Biochemist: The target is the glycerol operon regulatory protein from an unclassified Streptomyces.

Target sequence: MAGNTREAGASVTSRALAILGAFDMAHQHLSLSDIARRTGLPLATAHRILAELVAWRALERGPDGRYRVGLRLWELGTLSVTRTRLRESALPYLQMLYEVTRTDVHLAVPDGSDVVYIEHLGSRRTGGPPGVVGMRVPLERSAAGLVLLAHGGGPDAPGPRPRLAEIRRRRCAVLADAVRPGMCSVAVPVTRGDGTAVAAVGLSVAAFPDAKGCLPVLLAAAGRIRQSFARTPAEESTGRAVFAVAGA

Starting minibinder: MKITDEKVKKFLSQNSLKEFLKAFIENNPDFDDAFKDVAGILDSGDDLMDALYWLLFFELLEEGLSPSEIEKDKRFKKVAKKLKKIAKKEE

In silico complex, binder last:
Amino acid sequence: MAGNTREAGASVTSRALAILGAFDMAHQHLSLSDIARRTGLPLATAHRILAELVAWRALERGPDGRYRVGLRLWELGTLSVTRTRLRESALPYLQMLYEVTRTDVHLAVPDGSDVVYIEHLGSRRTGGPPGVVGMRVPLERSAAGLVLLAHGGGPDAPGPRPRLAEIRRRRCAVLADAVRPGMCSVAVPVTRGDGTAVAAVGLSVAAFPDAKGCLPVLLAAAGRIRQSFARTPAEESTGRAVFAVAGA
Amino acid sequence: MKITDEKVKKFLSQNSLKEFLKAFIENNPDFDDAFKDVAGILDSGDDLMDALYWLLFFELLEEGLSPSEIEKDKRFKKVAKKLKKIAKKEE
């Protein structure tokens, strides 16, 4: 791993992807030196690839010489039809959860051994950090991830078997919040017809007893999200043509 | 799905939270496992009543009503009041 990061075995494409992968919520603005260190690439190699990524607008270079994610990548991200449909289906119910509970609300999907937050509602009043959307957390380190593991969302990630069986039975998980220090998170699955979870909906709460009080509204919201998401299948392209025109 | 006057009459005729849930499922042909599981997961009548309250709330939200419009909606108020009466009786 570390000993061979400079070997010719990595394609130019792989190295460009590694540079993009150096960015995350904690590393939104990086210098050339930061990128080279984080990827293990030689400075000259990193600089040359960065020039191409900037020319294509995958990255942008600020006046301070630091790089950040560019508008072109944001544009491409919006073309993720499945995630866009899921977020749009969920949003009214996430907004109502936020209004009722007055705390952070999140929507997460599985990706390998992690969850990725694809929607988050919070405000200055809740004190939540900015930039939660796109945040990646190991499945075992979040309530959302545990719910996804228990409902087939990430079978390759190991976890306590009795804990997962309990989560399946209760259809919820409660854990220290990955986003808000000092808070708890409660999450429930959004499932398909075969019972597998496609997403998790969750809340931040002050303490574990508060988590149980939120289950009725959280389960109701998750059910509505599933119902709404199922209503917009690919076969509705003709009606979707009206939607696509309105959304263009 | 719309909450019609006929559906309201059906909900108001129920005498238990279990009967109410059954009527709700029957009038929601796209009802998924999350709705069916609510009664099996929630271990108190108050929690089940709260879940049914929010399921009705979300039905009207899908019809296009705002939260403040829902709170004033005659259909919602009648059915929510009935739910509270049933839950109180079962205590």
């Amino acid at each position: 791993m570390a000993g061979n990061t400079r070997e010719a075995g990595a394609s130019v494409t792989s190295r460009a992807l590694a540079i993009l992968g150096a960015f995350d919520m904690a590393h939104q603005h990086l210098s050339l030196s930061d990128i080279a260190r984080r990827t293990g690439l030689p400075l000259a190699t990193a600089h040359r690839i960065l020039a191409e990524l900037v020319a294509w607008r995958a990255l942008e270079r600020g006046p301070d010489g630091r790089y950040r994610v560019g508008l072109r990548l944001w544009e491409l991200g919006t073309l993720s039809v499945t995630r866009t449909r899921l977020r749009e289906s969920a949003l009214p119910y996430l907004q109502m959860l936020y209004e009722v509970t007055r705390t952070d609300v999140h929507l997460a999907v599985p990706d390998g051994s992690d969850v990725v937050y694809i929607e988050h509602l919070g405000s200055r009043r809740t004190g939540g950090p900015p930039g939660v959307v796109g945040m990646r957390v190991p499945l075992e380190r979040s309530a959302a991830g545990l719910v996804l593991l228990a409902h087939g969302g990430g079978p390759d990630a190991p976890g306590p078997r009795p804990r997962l069986a309990e989560i399946r039975r209760r259809r919820c998980a409660v854990l220290a919040d990955a986003v808000r220090p000092g808070m708890c998170s409660v999450a429930v699955p959004v499932t398909r017809g075969d019972g597998t979870a496609v997403a998790a909906v969750g809340l931040s709460v002050a303490a574990f007893p508060d988590a149980k009080g939120c289950l009725p509204v959280l389960l109701a919201a998750a059910g509505r999200i599933r119902q709404s998401f199922a209503r917009t299948p690919a076969e509705e392209s003709t009606g979707r043509a009206v939607f696509a025109v309105a959304g263009a | 799905m719309k909450i019609t006057d006929e559906k309201v009459k059906k909900f108001l005729s129920q005498n238990s939270l279990k009967e109410f849930l059954k009527a709700f499922i029957e009038n929601n042909p796209d009802f998924d496992d999350a709705f069916k599981d609510v009664a099996g997961i929630l271990d108190s009548g108050d929690d089940l009543m709260d879940a049914l309250y929010w399921l009705l709330f979300f039905e009207l939200l899908e019809e296009g009503l705002s939260p403040s419009e829902i709170e004033k909606d005659k259909r919602f108020k009648k059915v929510a009041k009935k739910l509270k009466k049933i839950a109180k009786k079962e205590e």

Structural biologist: All the structures and outcomes here are a model's predictions, not laboratory measurements.

Biochemist: What does A34Y do in the first trial?

Structural biologist: It is predicted to be helpful and gives the best design so far. The binder's Ala34, in helix 3, only grazes the target's Arg171, Gly223 and Arg226. Tyrosine rests against Gly223 and Arg226 and hydrogen-bonds to the backbone of Leu219, so it probably fills space that alanine leaves empty. The pose also shifts, bringing the binder against the target's tail at Ala241 and Val245.

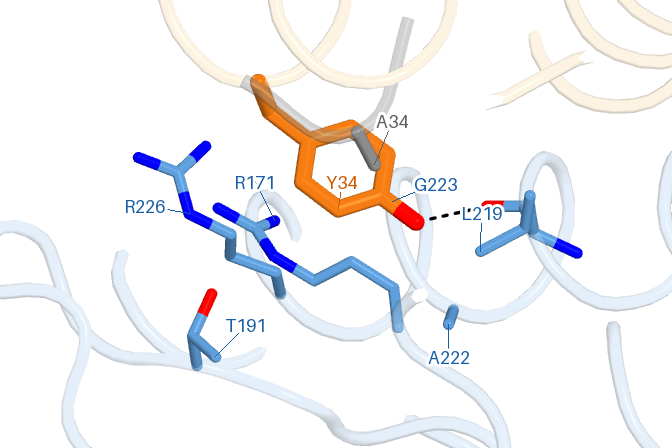
A34Y near the target's Leu219, Gly223 and Arg226, with the old side chain gray, the new one orange and target residues blue. In every panel, a dashed line is a polar contact in that particular model; the discussion ignores those that don't recur across predictions.

Biochemist: With Tyr34 kept, what about F31K?

Structural biologist: Predicted binding is much weaker. The binder's Phe31, in a loop, lies against the target's Ala241 and Val242, and with lysine the model finds no reliable placement. A charged side chain presumably suits those nonpolar neighbours poorly.

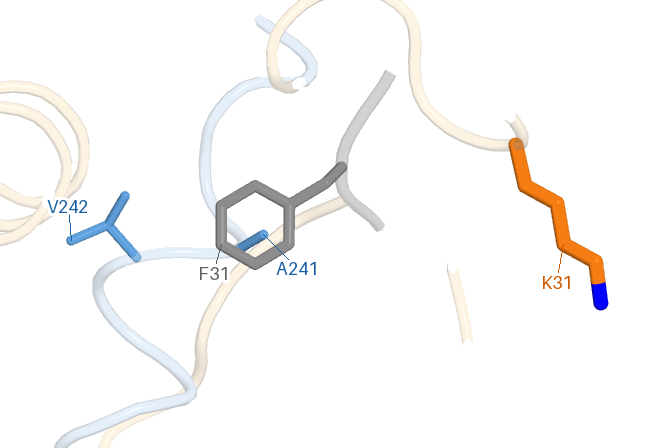
F31K laid onto the earlier pose, with the target's Ala241 and Val242.

Biochemist: And K22E together with D32E?

Structural biologist: The pair is predicted to be harmful. The binder's Lys22, in helix 2, has no consistent target contact, while its loop residue Asp32 forms a salt bridge with Arg226 and a hydrogen bond with Gln227. The variant's docking is uncertain, and neither substitution can be singled out.

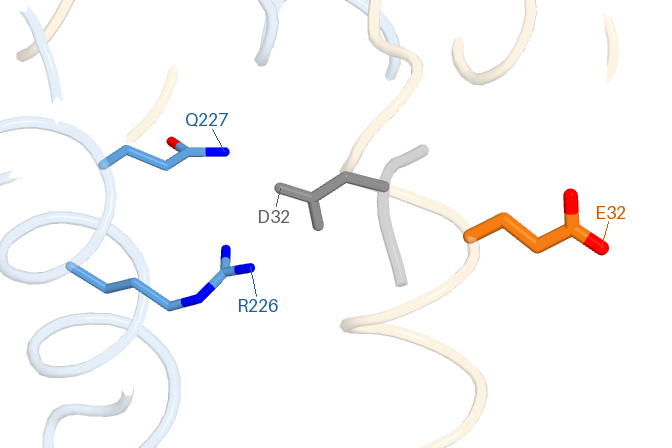
D32E laid onto the earlier pose, with the target's Arg226 and Gln227.

Biochemist: How do F58S and R75L fare together?

Structural biologist: The predicted effect is strongly negative, with no dependable pose. The binder's Phe58, in helix 4, nestles among the target's Tyr93, Met96, Val217, Ala220, Ala221 and Arg224, and its Arg75, in helix 6, touches Phe243. A small, polar serine probably leaves that largely hydrophobic pocket empty, though both substitutions may contribute.

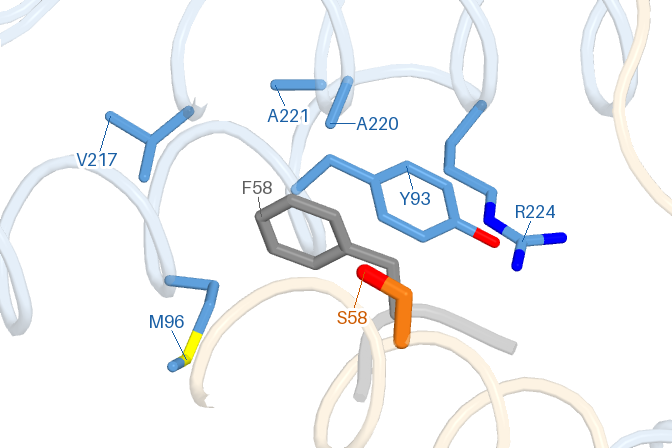
F58S with the target's Tyr93, Met96, Val217, Ala220, Ala221 and Arg224.

Biochemist: What happens with E63Q?

Structural biologist: Predicted binding is weaker. The binder's Glu63, in helix 4, has no lasting contact with the target, yet with glutamine the placement becomes doubtful. The contacts don't explain this.

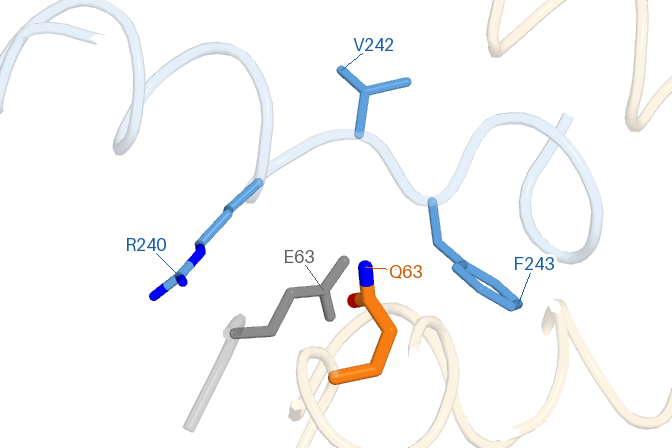
E63Q with the target's Arg240, Val242 and Phe243.

Biochemist: And L61Q, in the same helix?

Structural biologist: It is predicted to be very damaging. The binder's Leu61 leans on the target's Met96, and glutamine yields no trustworthy complex. A polar amide is likely a poor partner for methionine's greasy side chain.

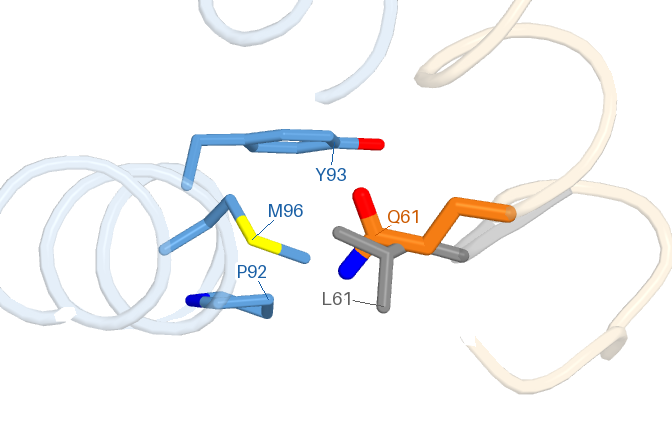
L61Q with the target's Pro92, Tyr93 and Met96.

Biochemist: What does F58A do by itself?

Structural biologist: The predicted effect is again strongly negative, and the docking unreliable. Alanine is nonpolar, but its methyl group cannot span the target's pocket from Tyr93 and Met96 to Val217 and Ala221. Removing the ring is enough for a large loss, which suggests that it anchors the interface.

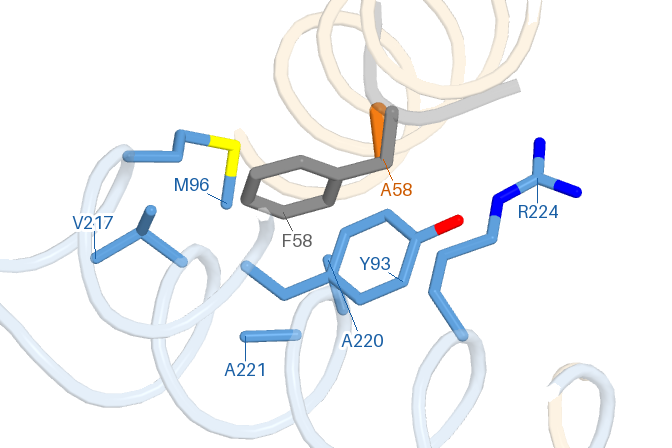
F58A with the target's Tyr93, Met96, Val217, Ala220, Ala221 and Arg224.

Biochemist: How about L42E?

Structural biologist: Predicted binding is far weaker. The binder's Leu42, in the loop before helix 4, meets the target's Leu215 and Leu219. Glutamate gives no convincing pose, plausibly because burying a charge against leucines is costly.

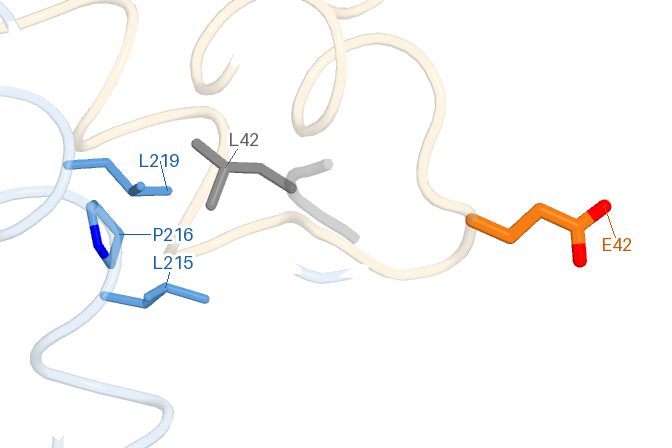
L42E laid onto the earlier pose, with the target's Leu215, Pro216 and Leu219.

Biochemist: What comes of L56D?

Structural biologist: That substitution is predicted to be harmful. The binder's Leu56, in helix 4, touches the target's Val242 and Phe243, and with aspartate the arrangement is uncertain. Aspartate is both charged and a poor helix former, and either could matter.

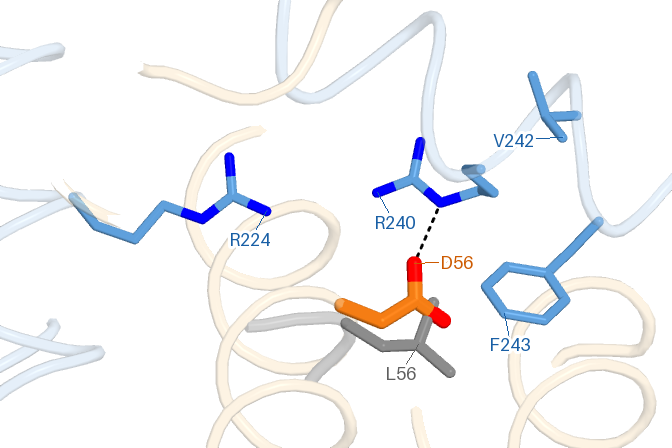
L56D with the target's Arg224, Arg240, Val242 and Phe243.

Biochemist: And L42D?

Structural biologist: It is predicted to be highly damaging, again without a reliable pose. Both acids fare badly at this position, so the likely trouble is trading a hydrophobic contact with the target's Leu215 and Leu219 for a charge, whatever its reach.

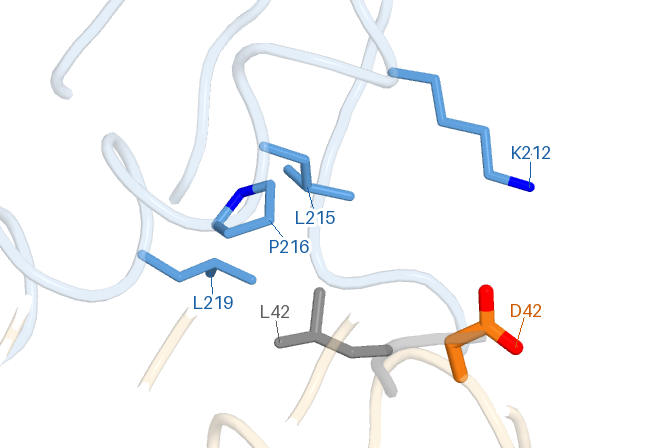
L42D with the target's Lys212, Leu215, Pro216 and Leu219.

Biochemist: What about the trial combining D43E and P67K?

Structural biologist: Predicted binding is much stronger, and both are carried into the best design so far. The binder's loop residue Asp43 pairs with the target's Lys212, whereas the longer glutamate forms its salt bridge with Arg170. In helix 5, Pro67 touches Met96, and lysine reaches Val100 too, probably using its hydrocarbon stem. The pose shifts as well: contacts with Ala241 and Val245 are lost, and the binder's Phe31 settles against Arg224 and Gln227. The credit can't be divided between the substitutions.

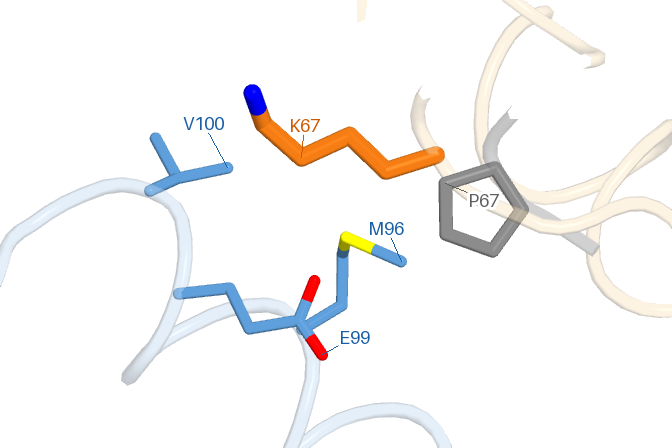
P67K with the target's Met96, Glu99 and Val100.

Biochemist: On that background, what does F58L do?

Structural biologist: The predicted effect is strongly negative. Leucine keeps most of phenylalanine's neighbours but misses the target's Val217, and the binder's Lys67 loses Met96. Together with the alanine result, this suggests that being hydrophobic isn't enough and the pocket needs the ring's size and shape.

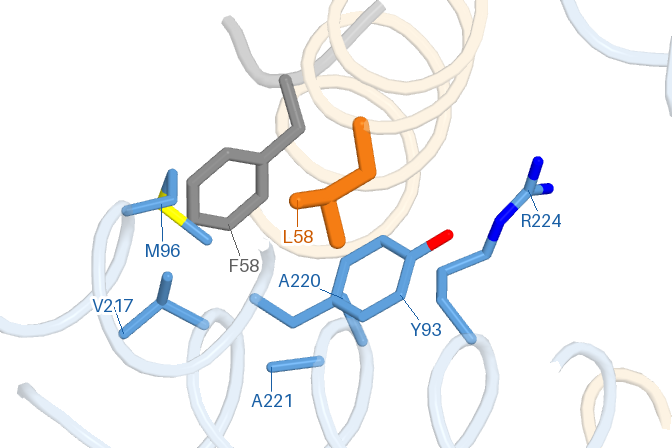
F58L with the target's Tyr93, Met96, Val217, Ala220, Ala221 and Arg224.

Biochemist: How does D47F fare?

Structural biologist: It is predicted to be very harmful. This helix 4 position touches the target's Pro216 with either side chain, so the ring finds no new partner. The binder's Tyr34 loses Arg226 but gains Leu219, and the contacts don't account for so large a drop.

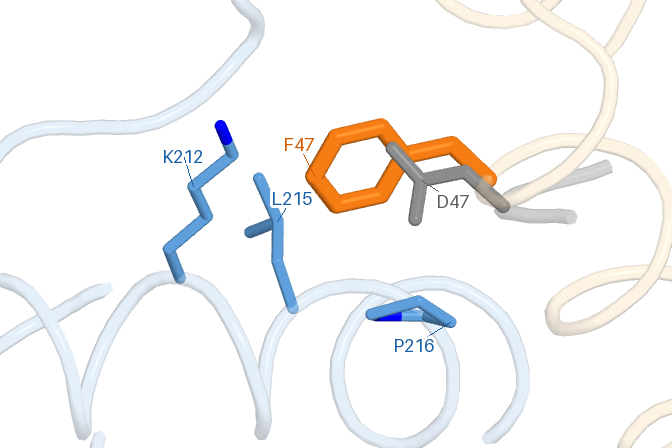
D47F with the target's Lys212, Leu215 and Pro216.

Biochemist: And L42W with L61I?

Structural biologist: Predicted binding is far weaker. The binder's Trp42 fails to keep leucine's hold on the target's Leu219, while Ile61 retains Met96 and adds Tyr93. The pose shifts, and Tyr34 loses its hydrogen bond and its contacts with Gly223 and Arg226. Tryptophan may be too bulky here, but this trial doesn't isolate it.

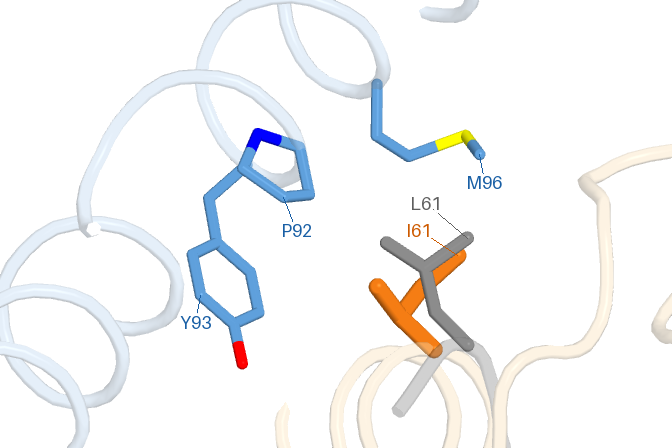
L61I with the target's Pro92, Tyr93 and Met96.

Biochemist: What does D50S change?

Structural biologist: It is predicted to be tolerated, with no gain, so Asp50 stays. At this helix 4 position, serine touches the target's Pro216 just as aspartate does, suggesting that the charge matters little.

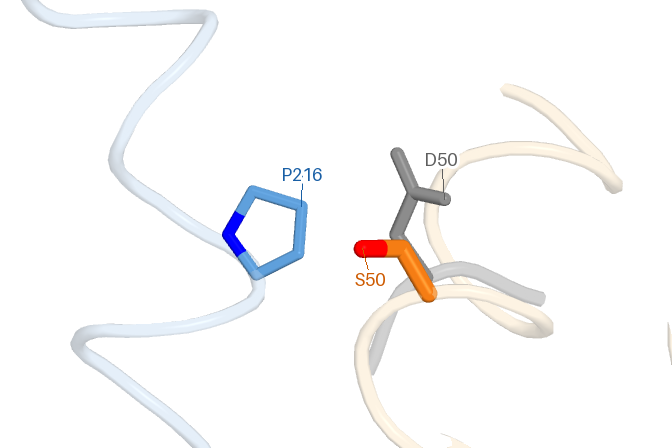
D50S with the target's Pro216.

Biochemist: What about Y34P with E62D?

Structural biologist: Together they are predicted to be severely damaging. Proline still touches the target's Gly223 and picks up Gln227, but gives up tyrosine's hydrogen bond to Leu219 and its contacts with Arg171 and Arg226. It may also distort helix 3. In helix 4, the binder's Asp62 keeps glutamate's hydrogen bond to Tyr93 and salt bridge with Arg224, adding another with Arg231, though it no longer lies snugly against Tyr93. The pose shifts, and I suspect the proline without being able to separate the two.

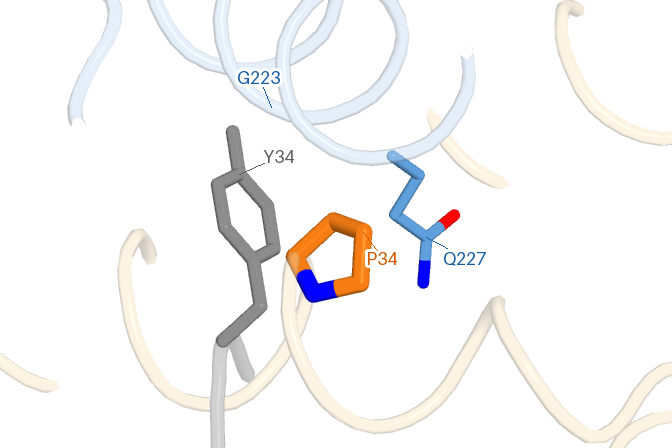
Y34P with the old binder laid onto the new pose, showing the target's Gly223 and Gln227.

Biochemist: How does A51F do?

Structural biologist: It is predicted to be advantageous and joins the best design so far. The binder's Ala51, in helix 4, touches the target's Pro216, while phenylalanine extends to Leu219 and Ala220. The binder's Val38 also gains Leu219, although Phe31 loses Arg224. Unlike the ring at position 47, this one finds new hydrophobic partners, which probably explains the gain.

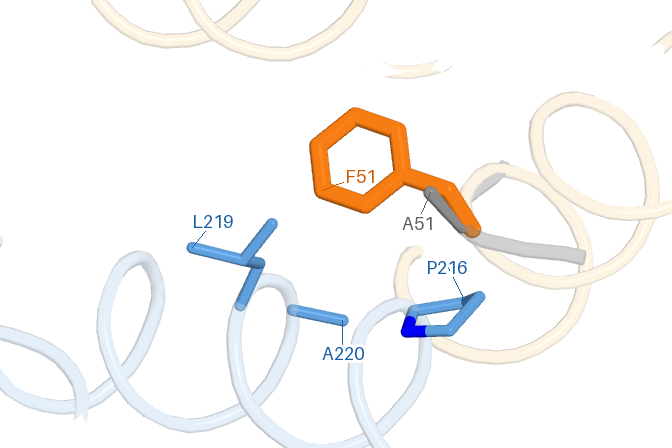
A51F with the target's Pro216, Leu219 and Ala220.

Biochemist: And D37E?

Structural biologist: The predicted effect is neutral, so Asp37 stays. Either acid at this helix 3 position forms a salt bridge with the target's Arg171, whose flexible side chain presumably accommodates both lengths.

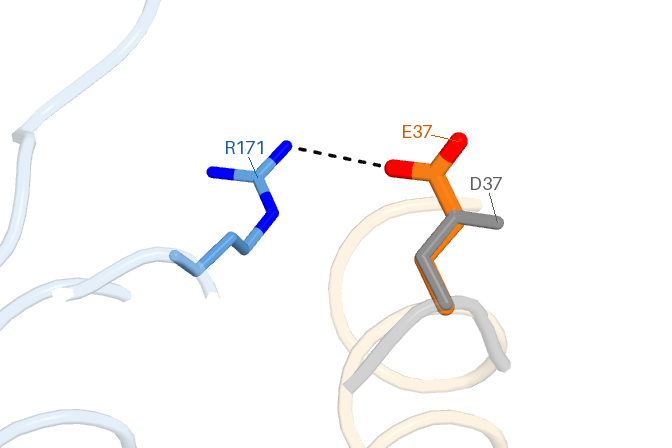
D37E with the target's Arg171.

Biochemist: Which design is best overall?

Structural biologist: The one carrying A34Y, D43E, A51F and P67K. Its interface is modelled confidently, and its predicted binding is much stronger than the starting design's.

Final sequence: MKITDEKVKKFLSQNSLKEFLKAFIENNPDFDDYFKDVAGILESGDDLMDFLYWLLFFELLEEGLSKSEIEKDKRFKKVAKKLKKIAKKEE

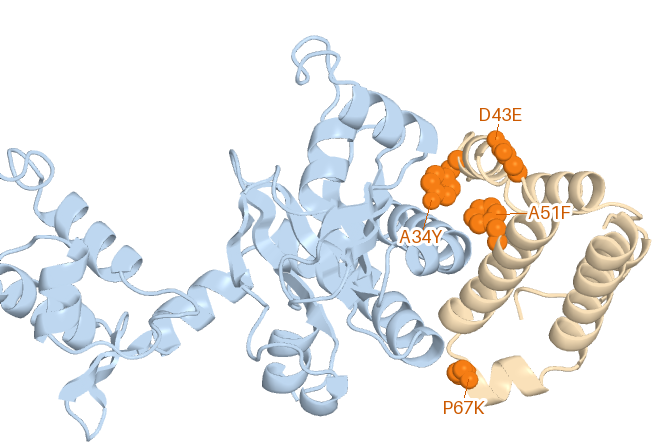
The whole final complex, with the target pale blue, the binder pale orange and side chains that differ from the start as orange spheres.

Biochemist: So what does this target want from a binder?

Structural biologist: The predictions favor a hydrophobic core built on the binder's helix 4. Phe58 fills the pocket around the target's Tyr93, Met96 and Val217, Leu61 covers Met96, and Phe51 lies over Leu219 and Ala220. Trp54 and Phe57 flank them, though neither is varied here. Beside this core, the predictions favor leucine at 42 and a tyrosine at 34 that hydrogen-bonds to the target's backbone.

At the rim, the binder's Asp32 pairs with Arg226, and either acid at 37 pairs with Arg171. Position 50 accepts serine. Glu43 and Lys67 are favored as a pair, although Glu43's salt bridge doesn't persist in the final model.

The predictions argue against shrinking Phe58, putting polar or charged side chains at 31, 42, 56 or 61, and replacing Asp47 with phenylalanine or Glu63 with glutamine. They favor added bulk where it reaches new target surface, as at 34 and 51.